# Reading a minibinder's interface with an AMIN domain-containing protein

The starting design is a helical minibinder of 67 residues, and the prediction cannot say with confidence how it sits on its target, an AMIN domain-containing protein from Bdellovibrionales.

The target sequence, which may be one domain of the protein: MFKQAIKLLLALTVAQSVWSLDRMRIVSETSCKPIKVNLALGMTTQLVFDQTPKLTLYADKIHFKISTNKVSKRSLAIIPDIKMREIESLRSTTKGHFAQGLDKSFHTNLFVFFEGNAQLMFDLRFVEKEKADYIVKITQVFNEDCVL

The starting binder: SSYAALLRNPKSPADVRFYRELARRLAIYIRAQDPSLTDAEVERRIDEFLEANAEDWNAYRDSLRAQ

Backbone model:
């Protein structure tokens, strides 16, 4: 009885770990169009690449922090950094539409560059927390010039 | 710093091509978000983007030269 209850509990724990990884979105086609990245307050979203990023550029350095991972050099962490005063002001004015208010007030582009003039363009947007990305895995990076 | 100023102070022909391609893609992105912008308004937003990132770009280039 006790040993089988422990085995069942361990199996449930493993299943929960697998479900937490379900928030990984795979992007297998890269184009000239920005790749949308779904963010939420209190969540870090990681971009994972098949090459090491050489340079990252983004417009809003105030409300977004983007950091490299020295252990996993093929990833970037995107961390919303919106001050509590701004959050409280937005909550009072948007009543029940907070994620839409965040998205209207705070968004930025992000460019990531790789060897050989390869680059990716991202659009960082706020969504409902339940729809936010944990990991966005980019499986290909084009080296060709982009044509729209 | 303006978009034109960054192009006038490149370190190499590759740097010129890099900035031109970045500016071209920024213009496409900016116009897609607001098609009513004039060329001057688009250029101003490109200049703001490049200025916001000039320190990070220079640090990256300096780190490569130190190797």

Every structure and every verdict on binding here comes from computation, not measurement. Each variant is made from the baseline, the best design so far, and compared with it. Swaps are always in the binder, and the target's residues are identified as such.

## 1. R25L

Does R25L, in helix 1, cost us anything in binding? No, predicted binding holds. Leucine replaces a long, charged side chain with a shorter, oily one, but neither design is placed reliably enough to compare contacts. The start remains the baseline.

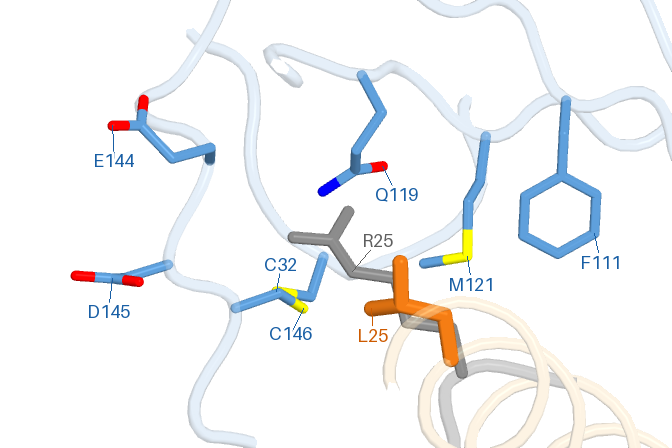
R25L, with the old side chain in gray, the new one in orange, and target residues including F111, Q119 and M121 in blue. Throughout, dashed lines are the polar contacts of just the one model drawn; the text goes by what most predictions agree on, which may be fewer bonds.

## 2. R25H and Y29E

What do R25H and Y29E together do to target engagement? They are predicted to weaken it. Helix 1 trades an arginine for histidine and an aromatic ring for an acid. With no dependable pose, the loss cannot be traced to a contact or to either swap. Both are dropped.

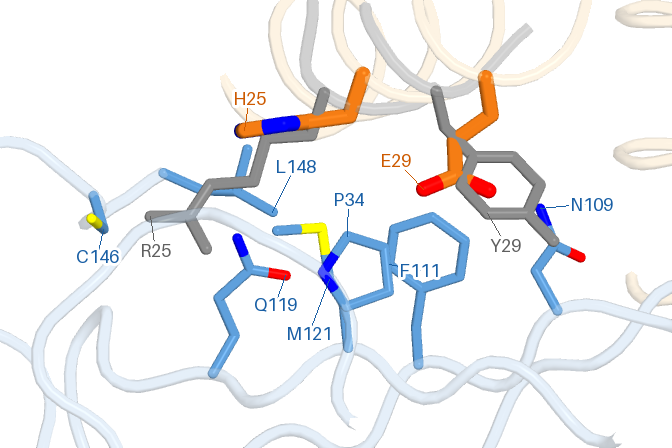
R25H and Y29E, with target residues P34, F111, Q119 and M121.

## 3. N53L and Y60F

Do N53L and Y60F make a better, worse or equivalent binder? A worse one, by prediction. Both swaps remove hydrogen-bonding groups from helix 2, which could matter, but the placement is too uncertain to tell. Neither is kept.

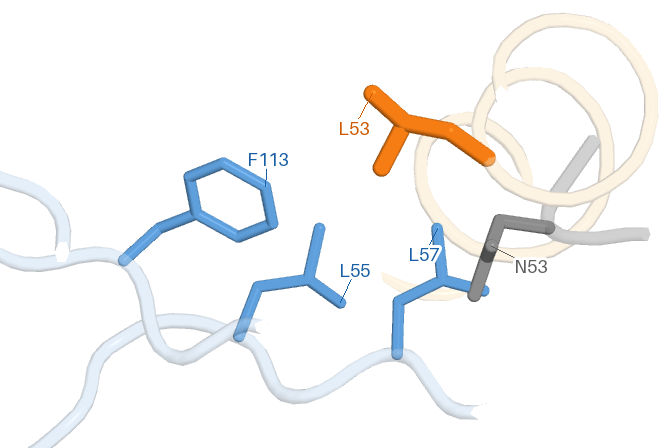
N53L near target residues L55, L57 and F113, with the old binder laid onto the new pose.

## 4. L26V

Does L26V give up any binding? No, it gains predicted binding. The binder now takes a well-defined position, with V26 in helix 1 resting against the target's F111. Valine is smaller than leucine and branches closer to the backbone, a shape that may let the helix settle against the aromatic ring. This variant becomes the baseline.

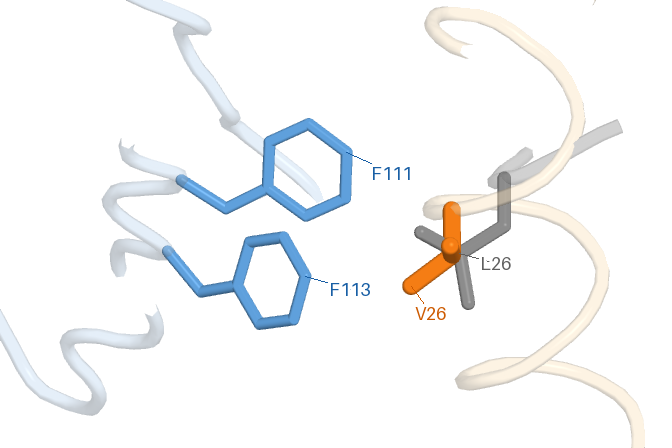
L26V beside target residues F111 and F113, with the old binder laid onto the new pose.

## 5. L22I

What should we expect from L22I? Probably weaker engagement. L22 in helix 1 lies against the target's F113, and with isoleucine the pose becomes uncertain. The two side chains are the same size, so shape is the likely cause: branching near the backbone does not suit every site. L22 stays.

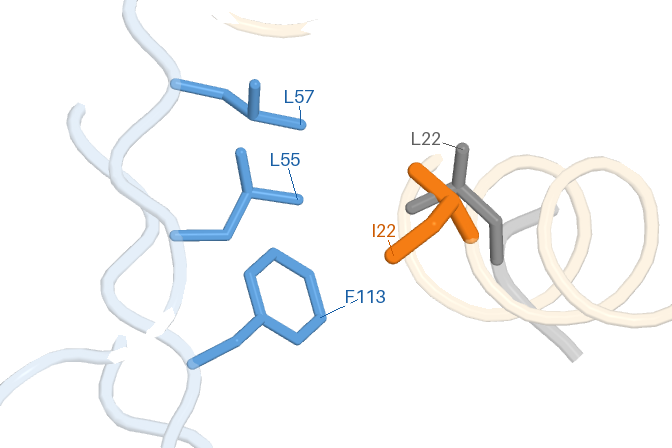
L22I, with target residues L55, L57 and F113.

## 6. D56R

Is the binder better, worse or equivalent with D56R? It is predicted to be far worse. D56 in helix 2 forms a salt bridge with the target's K61, while the variant has no reliable placement. Reversing the charge plausibly turns attraction to that lysine into repulsion. The baseline keeps its aspartate.

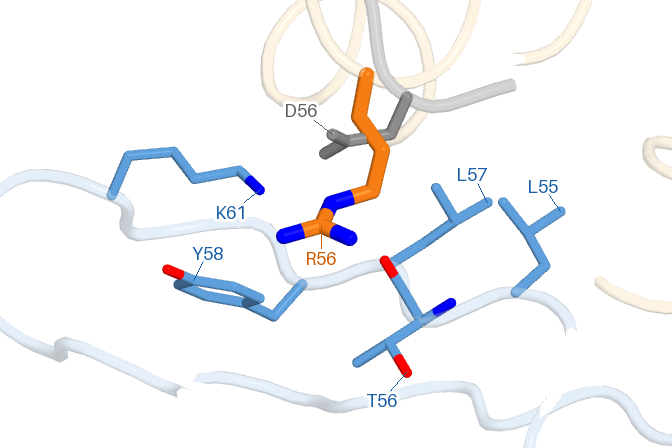
D56R, with target residues L57, Y58 and K61.

## 7. A52G

Is there a binding cost to A52G? No, modelled binding holds. Alanine and glycine alike only graze the target's K61 from helix 2, so the methyl group seems to contribute little here. Elsewhere, the binder's I28 loses touch with the target's L148 without evident penalty. The baseline is unchanged.

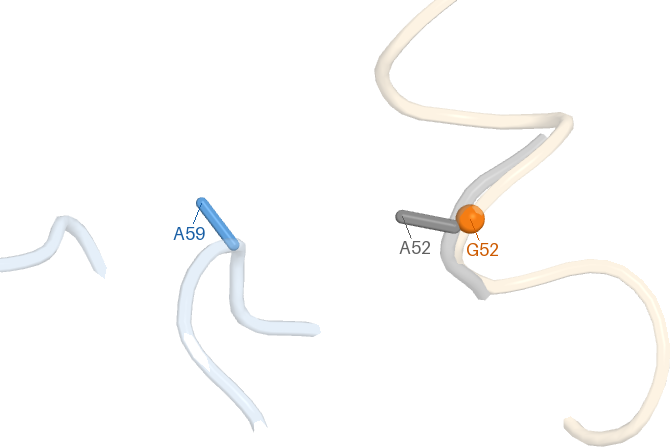
A52G beside the target's A59.

## 8. L22W

How does L22W affect engagement? The prediction is that it weakens. Leucine's contact with the target's F113 gives way to an unsettled pose. Tryptophan may be too bulky, and together with L22I this suggests that the site needs a particular shape as well as a hydrophobic surface. The swap is dropped.

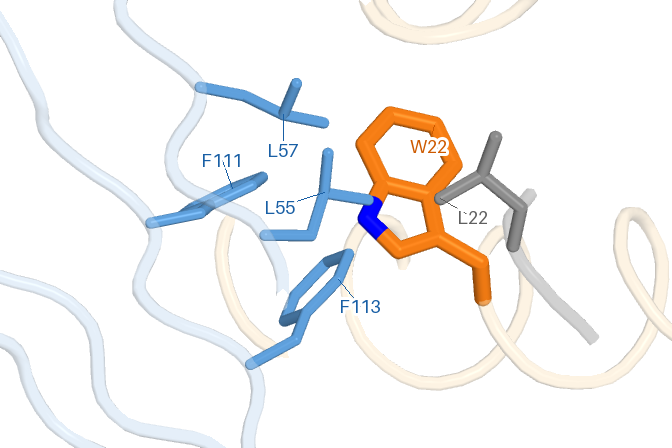
L22W laid onto the earlier design's pose, with target residues L55, L57, F111 and F113.

## 9. I28W

Better, worse or equivalent: where does I28W fall? Its predicted binding is equivalent. I28 in helix 1 touches the target's C32 and L148, whereas tryptophan reaches the target's K33, P34, M121 and L148, and the pose shifts.

The binder's F18 now meets the target's F113, and its L22 meets the target's L57 and F111. However, its R25 leaves the target's F113 and N117, and its Y29 leaves the target's F111. Gains and losses appear to cancel, and I28 stays.

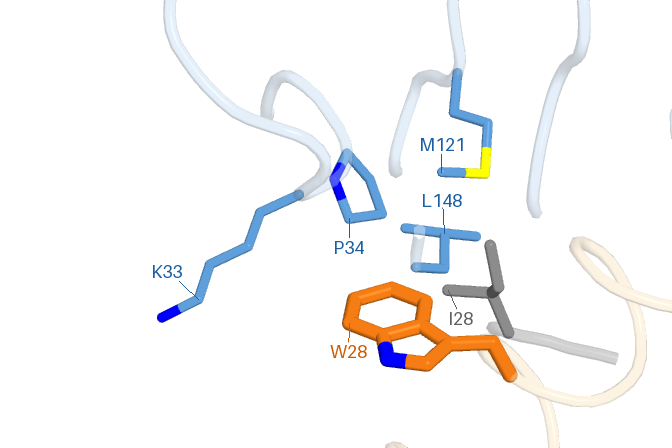
I28W among target residues K33, P34, M121 and L148, with the old binder laid onto the new pose.

## 10. R25M

Does R25M cost us binding? Yes, predicted binding falls. In this baseline, R25 lies along the target's F113, N117 and Q119, hydrogen-bonding to that glutamine through side chain and backbone. With methionine the placement is doubtful. Methionine is also long and flexible, so the missing polar, charged tip is a likely cause. R25 is retained.

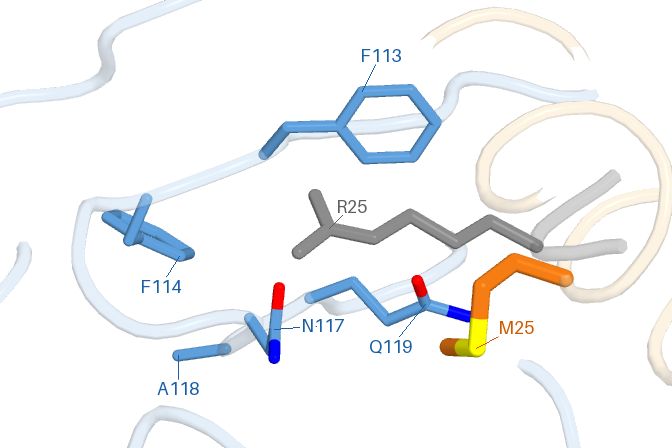
R25M laid onto the earlier design's pose, with target residues F113, N117 and Q119.

## 11. F49L

What is the consequence of F49L for engagement? It is predicted to be far stronger. From helix 2, leucine touches the same target residues as phenylalanine: L57, Y58, A59 and F111. The new contacts are in helix 1, where L22 reaches the target's L55, and Q33 meets the target's P34 and hydrogen-bonds to its N109.

A smaller hydrophobic side chain may let the whole binder seat better, which is a reason to look beyond the swapped residue. This variant becomes the baseline.

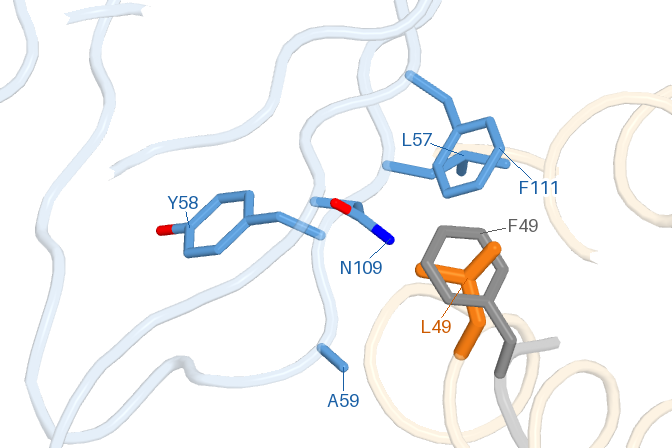
F49L, with target residues L57, Y58, A59 and F111.

## 12. V26I and W57V

Do V26I and W57V leave the binder better, worse or equivalent? Better, by prediction. I26 keeps valine's contact with the target's F111. In helix 2, W57 leans on the target's L55, while V57 only brushes the target's L55 and L57.

The binder's I28 and Y29 pick up the target's C32 and K33 respectively, and its A52 loses contact with the target's K61. Fuller packing at 26 or less bulk at 57 could be responsible, but the two cannot be separated. Both enter the baseline.

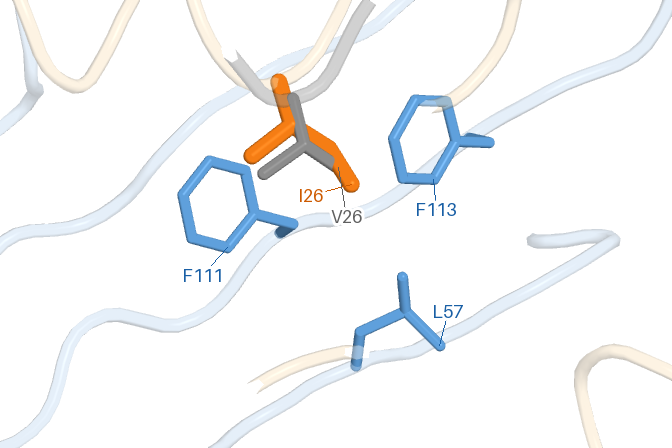
V26I, with target residues L57, F111 and F113.

## 13. I26W and Y60M

Do we lose anything with I26W and Y60M? Yes, a great deal of predicted binding. In the baseline, I26 meets the target's F111, and Y60 in helix 2 rests on the target's K54 and L55. The variant cannot be placed with confidence. Crowding at 26, loss of the ring at 60, or both could be to blame. Neither swap is kept.

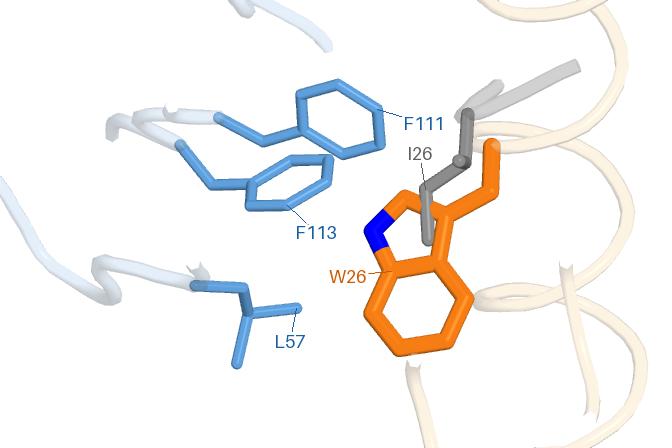
I26W, with target residues L57, F111 and F113.

## 14. I26F

What happens to engagement with I26F? It is expected to be far weaker. Phenylalanine reaches the target's L57 and F113 as well as its F111. Meanwhile the binder's L49 loses the target's L57, and its Y29 loses the target's K33. The ring seems to gain its contacts by displacing other parts of the interface, so I26 stays.

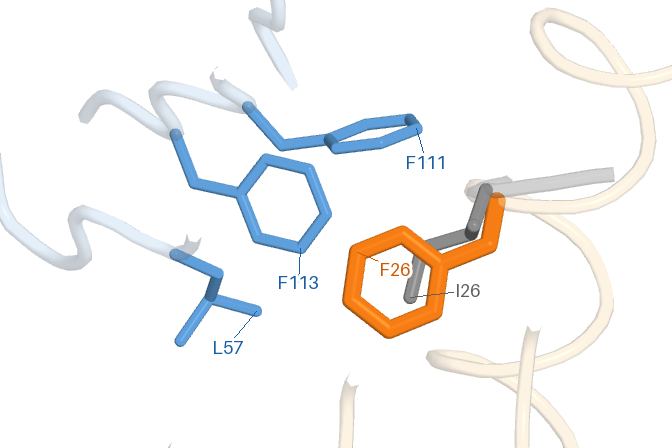
I26F, with target residues L57, F111 and F113.

## 15. I26L

Does I26L give a better, worse or equivalent binder? A worse one, as modelled. Like phenylalanine, leucine spreads from the target's F111 onto its L57 and F113, while the binder's I28 and Y29 let go of the target's C32 and K33 respectively. Read alongside L26V, this suggests that position 26 prefers a compact side chain branched at the beta carbon. The baseline stands.

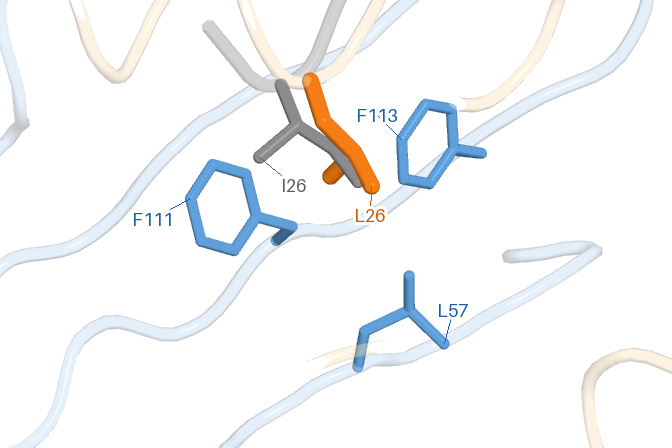
I26L, with target residues L57, F111 and F113.

## 16. I28A and A54V

Do I28A and A54V carry a cost? Yes, computed binding drops. I28 touches the target's C32 and C146, but alanine reaches only the latter. The binder's Y29 also exchanges the target's K33 for its C146. Position 54 in helix 2 makes no consistent contact in either form. Lost packing at 28 is a plausible cause, though an effect of A54V cannot be excluded. Both are dropped.

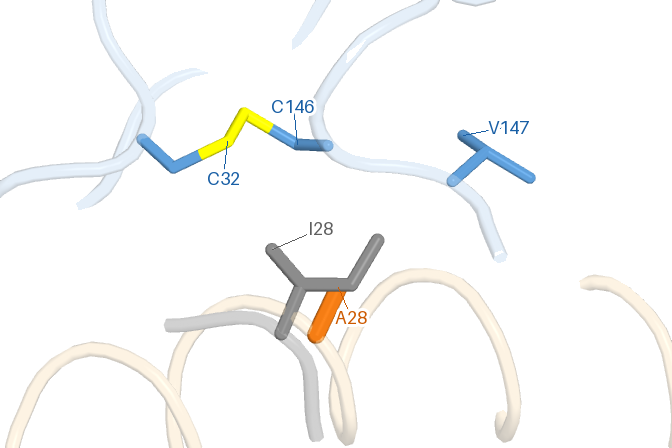
I28A, with target residues C32, C146 and V147.

## 17. Y29R

What does Y29R mean for engagement? Probably no change, according to the prediction. Y29 lies against the target's C32, K33, Q119, L120 and M121 and hydrogen-bonds to that glutamine's backbone. Arginine touches the target's C32, F111, Q119 and M121 and bonds to the target's backbone at S31, C32 and Q119.

The binder's I30 and A32 gain the target's F111 and C32 respectively. Its R25 loses packing and a hydrogen bond with the target's Q119, and its I28 loses the target's C32. The trade looks even, and Y29 stays.

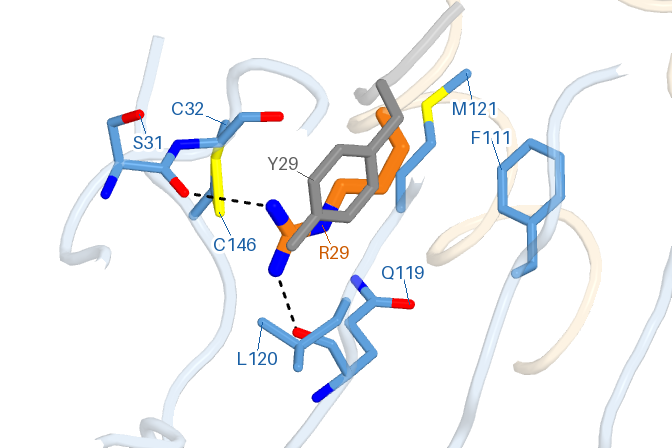
Y29R, with target residues S31, C32, F111, Q119 and M121.

## 18. N53R

With N53R, is the binder better, worse or equivalent? Far worse in predicted binding. N53 in helix 2 touches the target's L57 and hydrogen-bonds to the target's K61 and Y58 backbone. Arginine keeps only the packing.

The binder's A52 backbone now bonds to the target's K61, and its V57 replaces its L22 against the target's L55, but these evidently do not compensate. Arginine is probably too long for the amide's bonds, and it brings positive charge near a lysine. N53 is retained.

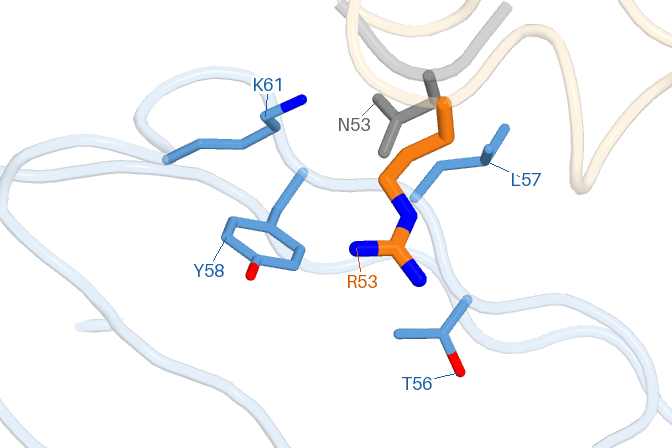
N53R, with target residues L57, Y58 and K61.

## 19. R25L

Does R25L cost anything on the present baseline? Yes, predicted binding weakens. Leucine keeps arginine's contacts with the target's F113, N117 and Q119, and its backbone still bonds to that glutamine. It cannot make the side-chain hydrogen bonds to the target's Q119 and A118 backbone. The binder's Y29 gains the target's P34, while its I28 loses the target's C32.

The same swap is neutral in the starting design, perhaps because those bonds matter only once the binder is well seated. R25 stays.

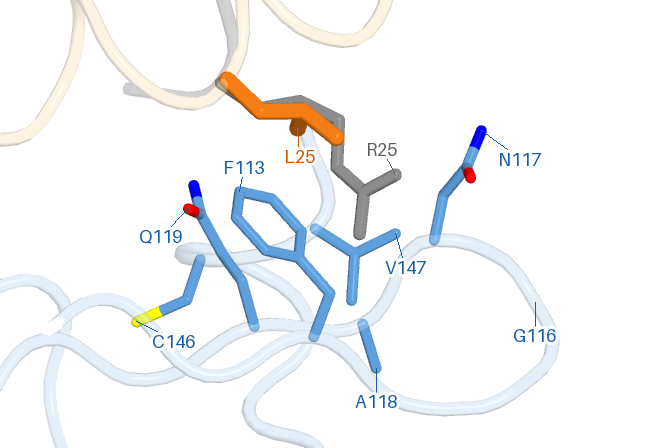
R25L, with target residues F113, N117, A118 and Q119.

## What this target wants

The best design is variant 12, which differs from the start by L26I, F49L and W57V. It is predicted to bind far better than the start, with a confidently modelled interface.

Its sequence: SSYAALLRNPKSPADVRFYRELARRIAIYIRAQDPSLTDAEVERRIDELLEANAEDVNAYRDSLRAQ

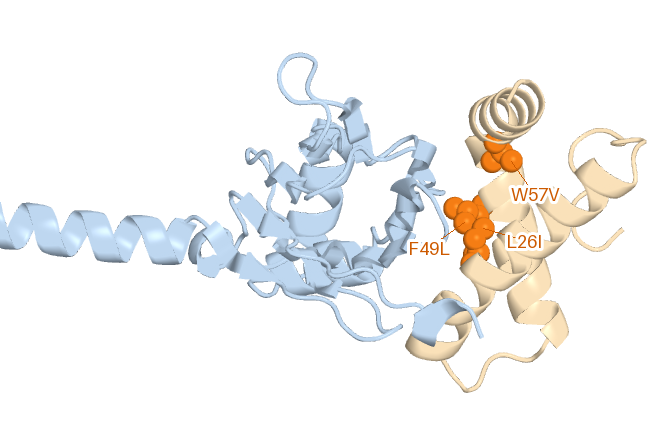
The whole final complex, with the target in pale blue, the binder in pale orange, and the side chains that differ from the start as orange spheres.

The predictions favor moderately sized aliphatic side chains against the target's hydrophobic strand residues L55, L57, F111 and F113. On the binder, that means leucine at 22 and 49, and isoleucine or valine at 26. Aromatic rings fare worse at all three positions, as do isoleucine at 22 and leucine at 26. The binder's Y60 extends this surface onto the target's K54 and L55, although neither it nor the binder's V57 is tested alone.

Around that core, the predictions favor specific polar partners. The binder's R25 bonds to the target's A118 and Q119, its N53 to the target's Y58 and K61, and its Q33, which is never varied, to the target's N109. Aspartate at 56, which pairs with the target's K61 in an earlier baseline, is much preferred to arginine. Binder positions 28 and 29 are more tolerant, accepting tryptophan and arginine respectively without a predicted gain.

The predictions argue against extra bulk in the core, a purely hydrophobic residue at 25, and arginine at 53 or 56 near the target's K61.